Student: The target is cyanovirin, from Pseudomonadota: MSRFIPAGSYQKTASHINSNLYGKARRRDQSWIASGFNISSLSGGLVNYDGALQSENDSLPVTGFIPNGSYQQTTENIAVALTAYCQKRDGSWQWASLDITSYKQGDGDIANIDGELKIQK

The starting minibinder is: DDDEKINKLSETNKKLAYLIIKNVLEQTADVGVSDEEKIEHFEKTLKTLEGRLPNKEDVKLMVLLYKKYLKEQQ

Co-folded model of the target and the binder:
């Protein structure tokens, strides 16, 4: 359902699952600024408007977790972090984060291992 | 002392820190987590981005910035 939230067994024991994109976006004055966008519910792509990443319509399919869009031409060091509140084996909860910038369908299961998000084959 | 260390952060890393602080506060708003849990979430997010955006040394300074932010919200 959510295009930028990866499937995986972690979803059975995690809550507050979010995917966020970060990068250094170029402004109209050629300076660079840190920018980001919560892509958890994004259904399209992104555009860079004077250093601010914004949603735009885009229907092209993606195989990874980096949204399509012209922003990629003016944004450096793009990274996508998957975050979730994950249940540990002892029943307590902790926040976890996983770099999914290079993750694609078929790269293995994403699992919650004692409160840590890990890619498993 | 901590102010001097925090002021050595680049403008880019200060902006990144505030972006992540905003995200942590939004993600934890309805869970009732402690300040320690918010800092943990913030630090784990930064460590995920390490090597792409912040370097290892800057992560420590960015954590100090968030701790100061939380104290100022009291």

All structures and binding effects here are computed rather than measured.

Binder L19 rests against target A34 and S35, and binder V31 against target H16 and Y85. Could L19Y/V31F give the binder a tighter hold?

Tutor: No, a looser hold is predicted. Both positions keep their partners, and the phenylalanine also reaches target W95, so the contacts don't explain the loss. The starting design remains the parent sequence.

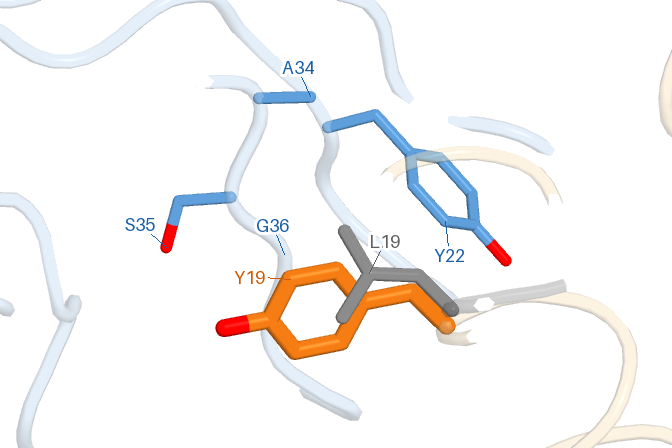
L19Y near target A34 and S35, with the old side chain gray, the new one orange and target residues blue. Throughout, dashed lines are the polar contacts of just the one model drawn; the text counts only contacts that most of the models share.

Student: Where does V31M, changing only that loop valine beside target H16 and Y85, land relative to the parent sequence?

Tutor: Above it in predicted binding, so V31M is carried forward. Methionine keeps both partners and adds target W95, while binder E40 gains a hydrogen bond to that tryptophan's backbone. A flexible, nonpolar chain probably suits this aromatic patch, though phenylalanine also reached it in the previous mutant.

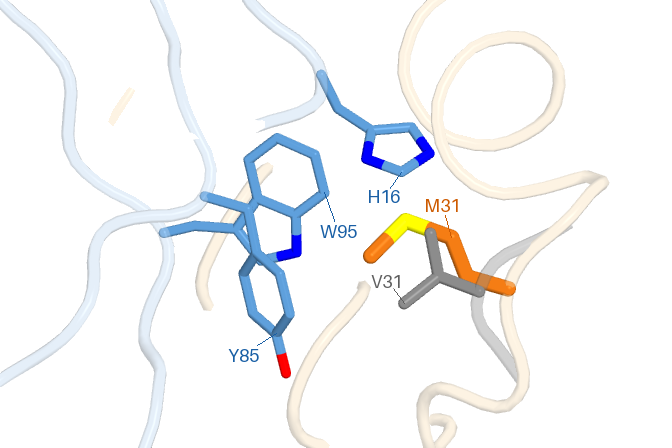
V31M beside target H16, Y85 and W95.

Student: In the binder's second helix, N23 hydrogen-bonds to target N20 and Y22. Should N23T be considered a gain-of-binding mutant?

Tutor: No, the computed effect is about neutral, and the parent sequence stays. Threonine only grazes those residues, suggesting that the hydrogen bonds bring little net benefit.

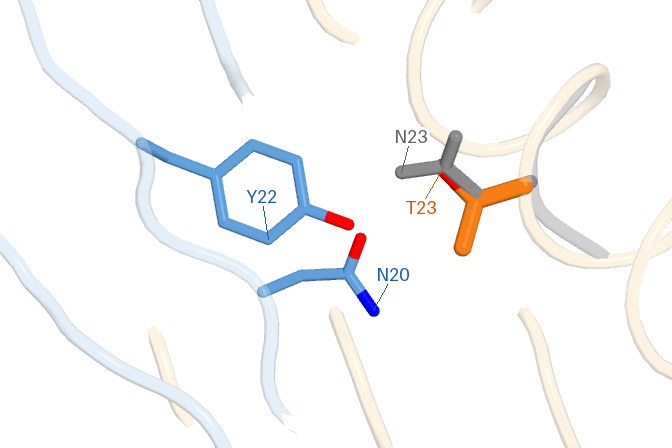
N23T beside target N20 and Y22.

Student: Binder M31 lies against target H16, Y85 and W95. How would you characterise the binding outcome of M31E?

Tutor: Predicted binding is greatly impaired. Glutamate makes no lasting target contact, probably because its charge favors water over these aromatic rings.

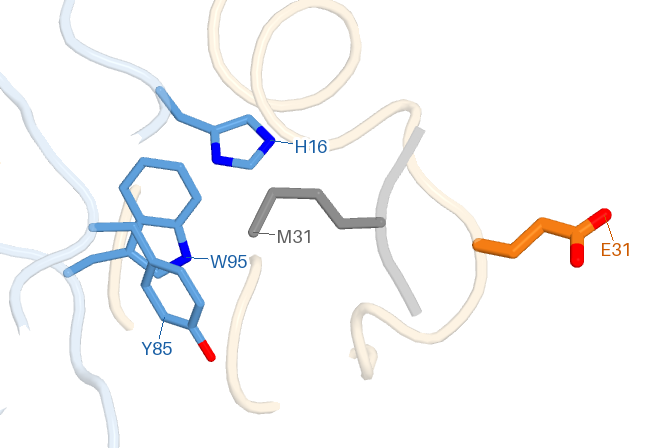
M31E near target H16, Y85 and W95.

Student: K44, in the binder's third helix, leans on target W95 and hydrogen-bonds to its backbone. Would you expect K44H to help engagement?

Tutor: No, it is expected to hinder engagement severely. Histidine merely brushes target W95 and S97, and seems to lack the reach and flexibility for that backbone bond.

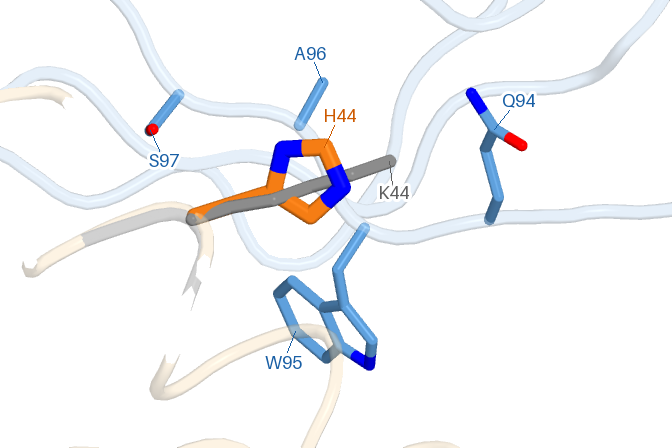
K44H beside target W95 and S97.

Student: Binder loop residue R52 forms a salt bridge with target D99, touches A79 and T101, and bonds through its own backbone to N77. Could R52V tighten the hold?

Tutor: No, the modelled hold is looser. Valine touches only target N77. Losing the long, positive side chain that pairs with target D99 is a likely cause.

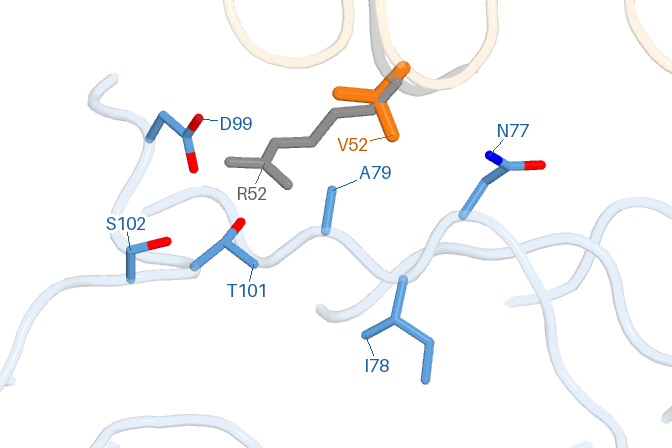
R52V near target N77, D99 and T101.

Student: In the second helix, binder T12 touches target K24 and A34, and binder K15 touches target I33 and A34. Where does T12S/K15E land against the parent sequence?

Tutor: Above it in the predictions, so both substitutions join V31M in the parent sequence. Both new residues touch target I33, and serine hydrogen-bonds to the target's A34 backbone. Binder E11 also gains a salt bridge with target R27. The helix may sit better, but neither substitution can be credited alone.

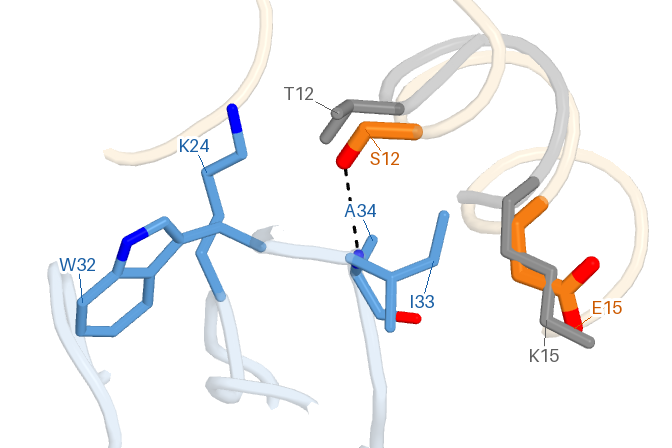
T12S/K15E beside target K24, I33 and A34.

Student: Binder Q27, in the second helix, touches target N18 and hydrogen-bonds to T83. Binder H41, in the third, lies against target T83 and W95. Is Q27P/H41S a gain-of-binding mutant?

Tutor: No, it is predicted to lose binding. Proline just skims target H16, and serine keeps only W95. Lost contact with target T83 could matter, as could proline's tendency to distort helices.

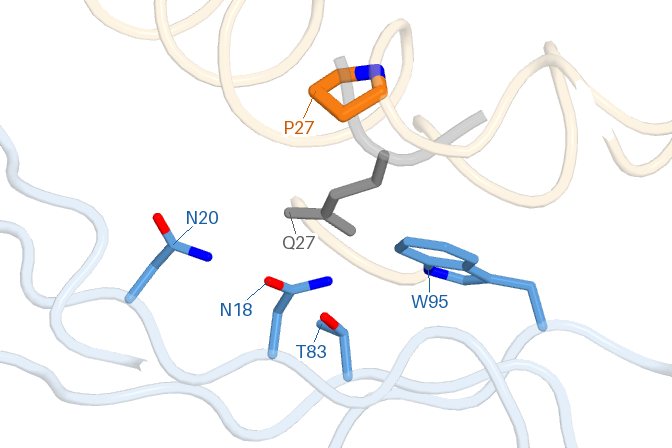
Q27P near target N18 and T83.

Student: Back to binder R52, the partner of target N77, A79, D99 and T101. Characterise the outcome of R52K.

Tutor: Computed binding is essentially unchanged, so arginine stays. Lysine keeps the salt bridge to target D99 and hydrogen-bonds to T101. Taken with valine's result, this suggests that a positive charge with enough reach is what counts.

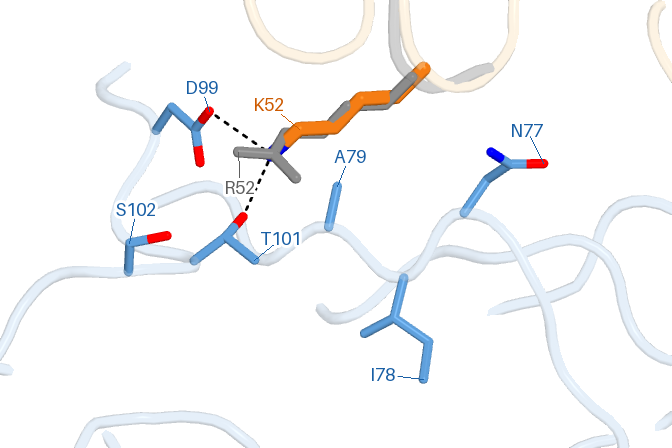
R52K near target N77, D99 and T101.

Student: Binder loop residue D30 hydrogen-bonds to target H16, and binder E40, in the third helix, to the target's W95 backbone. Would you expect D30N/E40D to help?

Tutor: No, predicted engagement seems unaffected, and neither is kept. Both bonds disappear, but binder Q27 picks up target W95 and the H16 backbone, which may compensate.

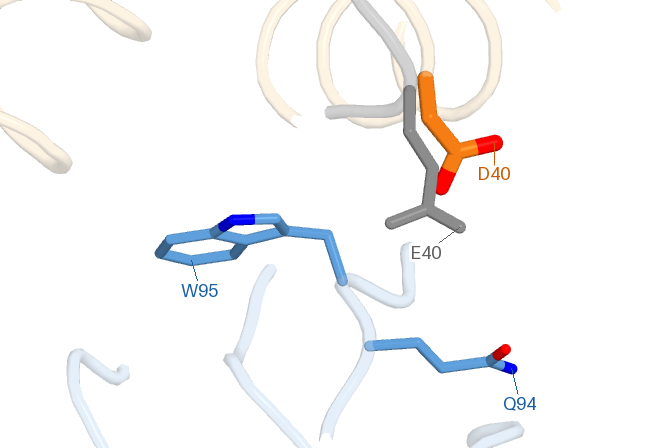
E40D beside target Q94 and W95.

Student: Binder L16, in the second helix, nestles against target Y22 and A34. Binder E37, in the third, hydrogen-bonds to target Y85. Could L16G/E37W give a tighter hold?

Tutor: No, a far looser one is predicted, with no reliable binding arrangement to inspect. Glycine removes a nonpolar side chain and can destabilise a helix, while tryptophan may crowd the interface. Either could be responsible.

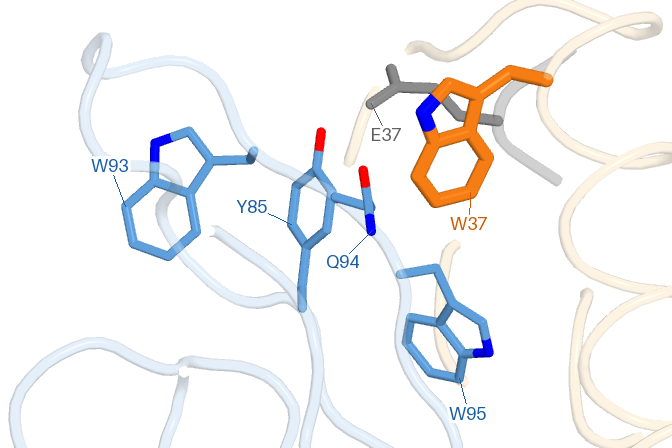
E37W near target Y85, W93 and W95.

Student: Binder E15 touches target I33, and binder loop residue L53 sits against target Y22, G23, K24 and N77. Where does E15D/L53V land relative to the parent sequence?

Tutor: Far below it in computed binding. Aspartate hardly reaches target I33, valine keeps only target Y22 and G23, and binder E11 loses its salt bridge. Charge and nonpolar character are preserved, so shortening one or both side chains may be the problem.

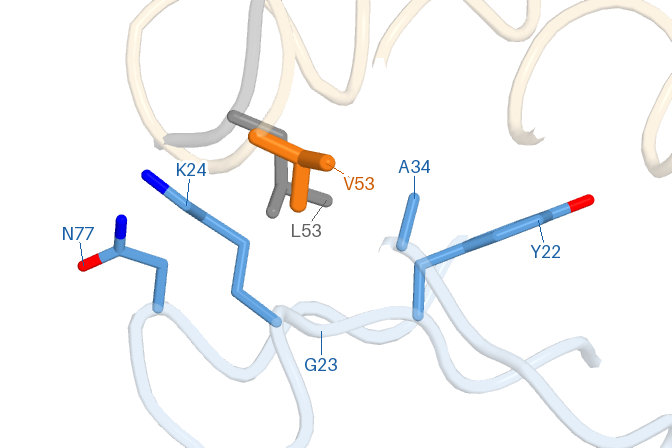
L53V beside target Y22, G23, K24 and N77.

Student: Binder S12 touches target I33 and bonds to the A34 backbone. Should S12D count as a gain-of-binding mutant?

Tutor: No, it loses predicted binding. Aspartate keeps the backbone bond and forms a salt bridge with target K24, but leaves I33, while binder E11 loses target R27 and I33. The new pairing apparently fails to repay those losses.

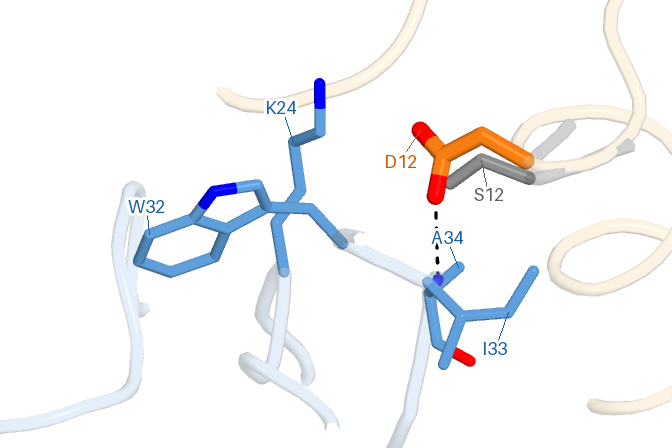
S12D beside target K24, I33 and A34.

Student: Binder N23 bonds to target N20 and Y22, and binder E40 to the target's W95 backbone. What is the binding outcome of N23P/E40K?

Tutor: Modelled binding is badly impaired. Proline touches only target N20, and lysine finds no stable partner. Earlier mutants tolerated losing these hydrogen bonds, so a proline in mid-helix or the charge reversal is the likelier cause.

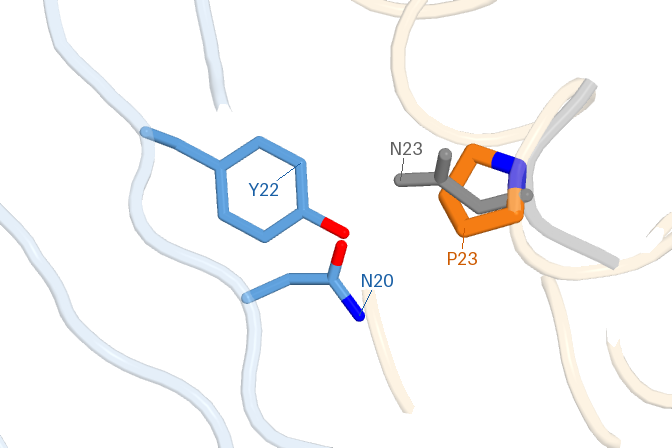
N23P beside target N20 and Y22.

Student: Binder K44 still hydrogen-bonds to the target's W95 backbone. Would you expect K44Y to help engagement?

Tutor: No, it is predicted to hinder it greatly. Tyrosine rests on target W95 without the bond, and binder E11 loses its salt bridge. As with histidine, a ring seems a poor replacement for lysine's flexible, amine-tipped chain.

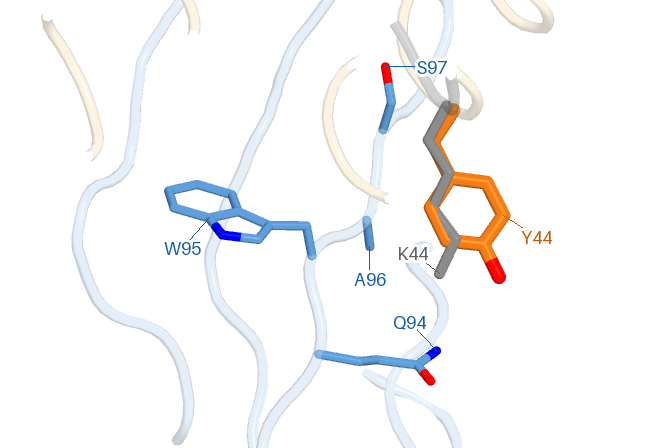
K44Y beside target W95 and S97.

Student: Binder E11, in the second helix, pairs with target R27 and touches I33. Binder T48, in the third, touches target A81 and D99 and hydrogen-bonds to S97. Could E11K/T48K strengthen the hold?

Tutor: No, the computed hold is much looser. Binder K11 makes no steady contact, perhaps repelled by target R27. Binder K48 lies on target S97 and L98 without threonine's hydrogen bond, and may be too long. Their effects can't be separated.

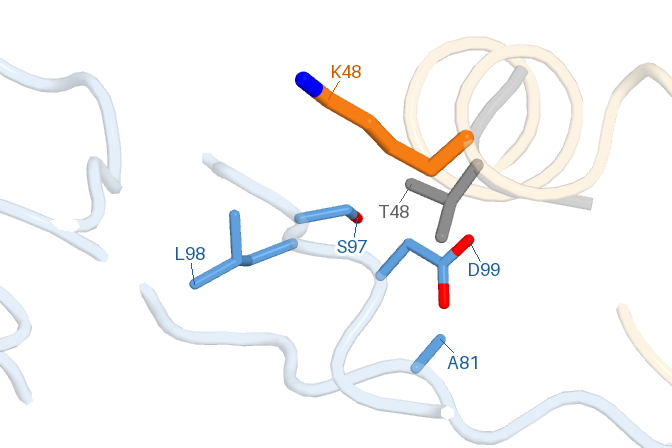
T48K near target A81, S97, L98 and D99.

Student: Which design is best overall?

Tutor: T12S/K15E/V31M, which has a confidently modelled interface and is predicted to bind better than the start: DDDEKINKLSESNKELAYLIIKNVLEQTADMGVSDEEKIEHFEKTLKTLEGRLPNKEDVKLMVLLYKKYLKEQQ

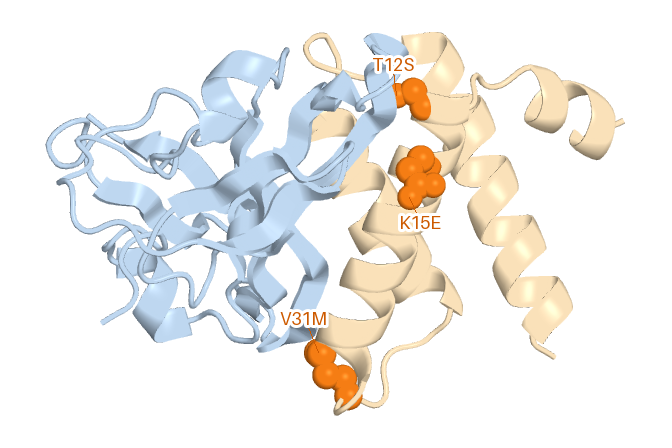
The final complex, with the target pale blue, the binder pale orange and the T12S/K15E/V31M side chains as orange spheres.

Student: What does this target want from a binder?

Tutor: Most clearly, the predictions favor flexible, nonpolar methionine at binder position 31 against target H16, Y85 and W95, lysine at binder 44 for the target's W95 backbone, and arginine or lysine at binder 52 for target D99. They also favor binder S12 and E15 together beside target I33.

Paired substitutions less directly support keeping the binder's leucines 16 and 53 against target Y22, acidic E11 opposite target R27, and small, polar T48 beside target S97. The hydrogen bonds from binder N23, D30 and E40 look more dispensable.

On the binder, the predictions argue against glutamate at 31, aspartate at 12, rings at 44, a short nonpolar residue at 52 and, less certainly, proline or glycine in the second helix.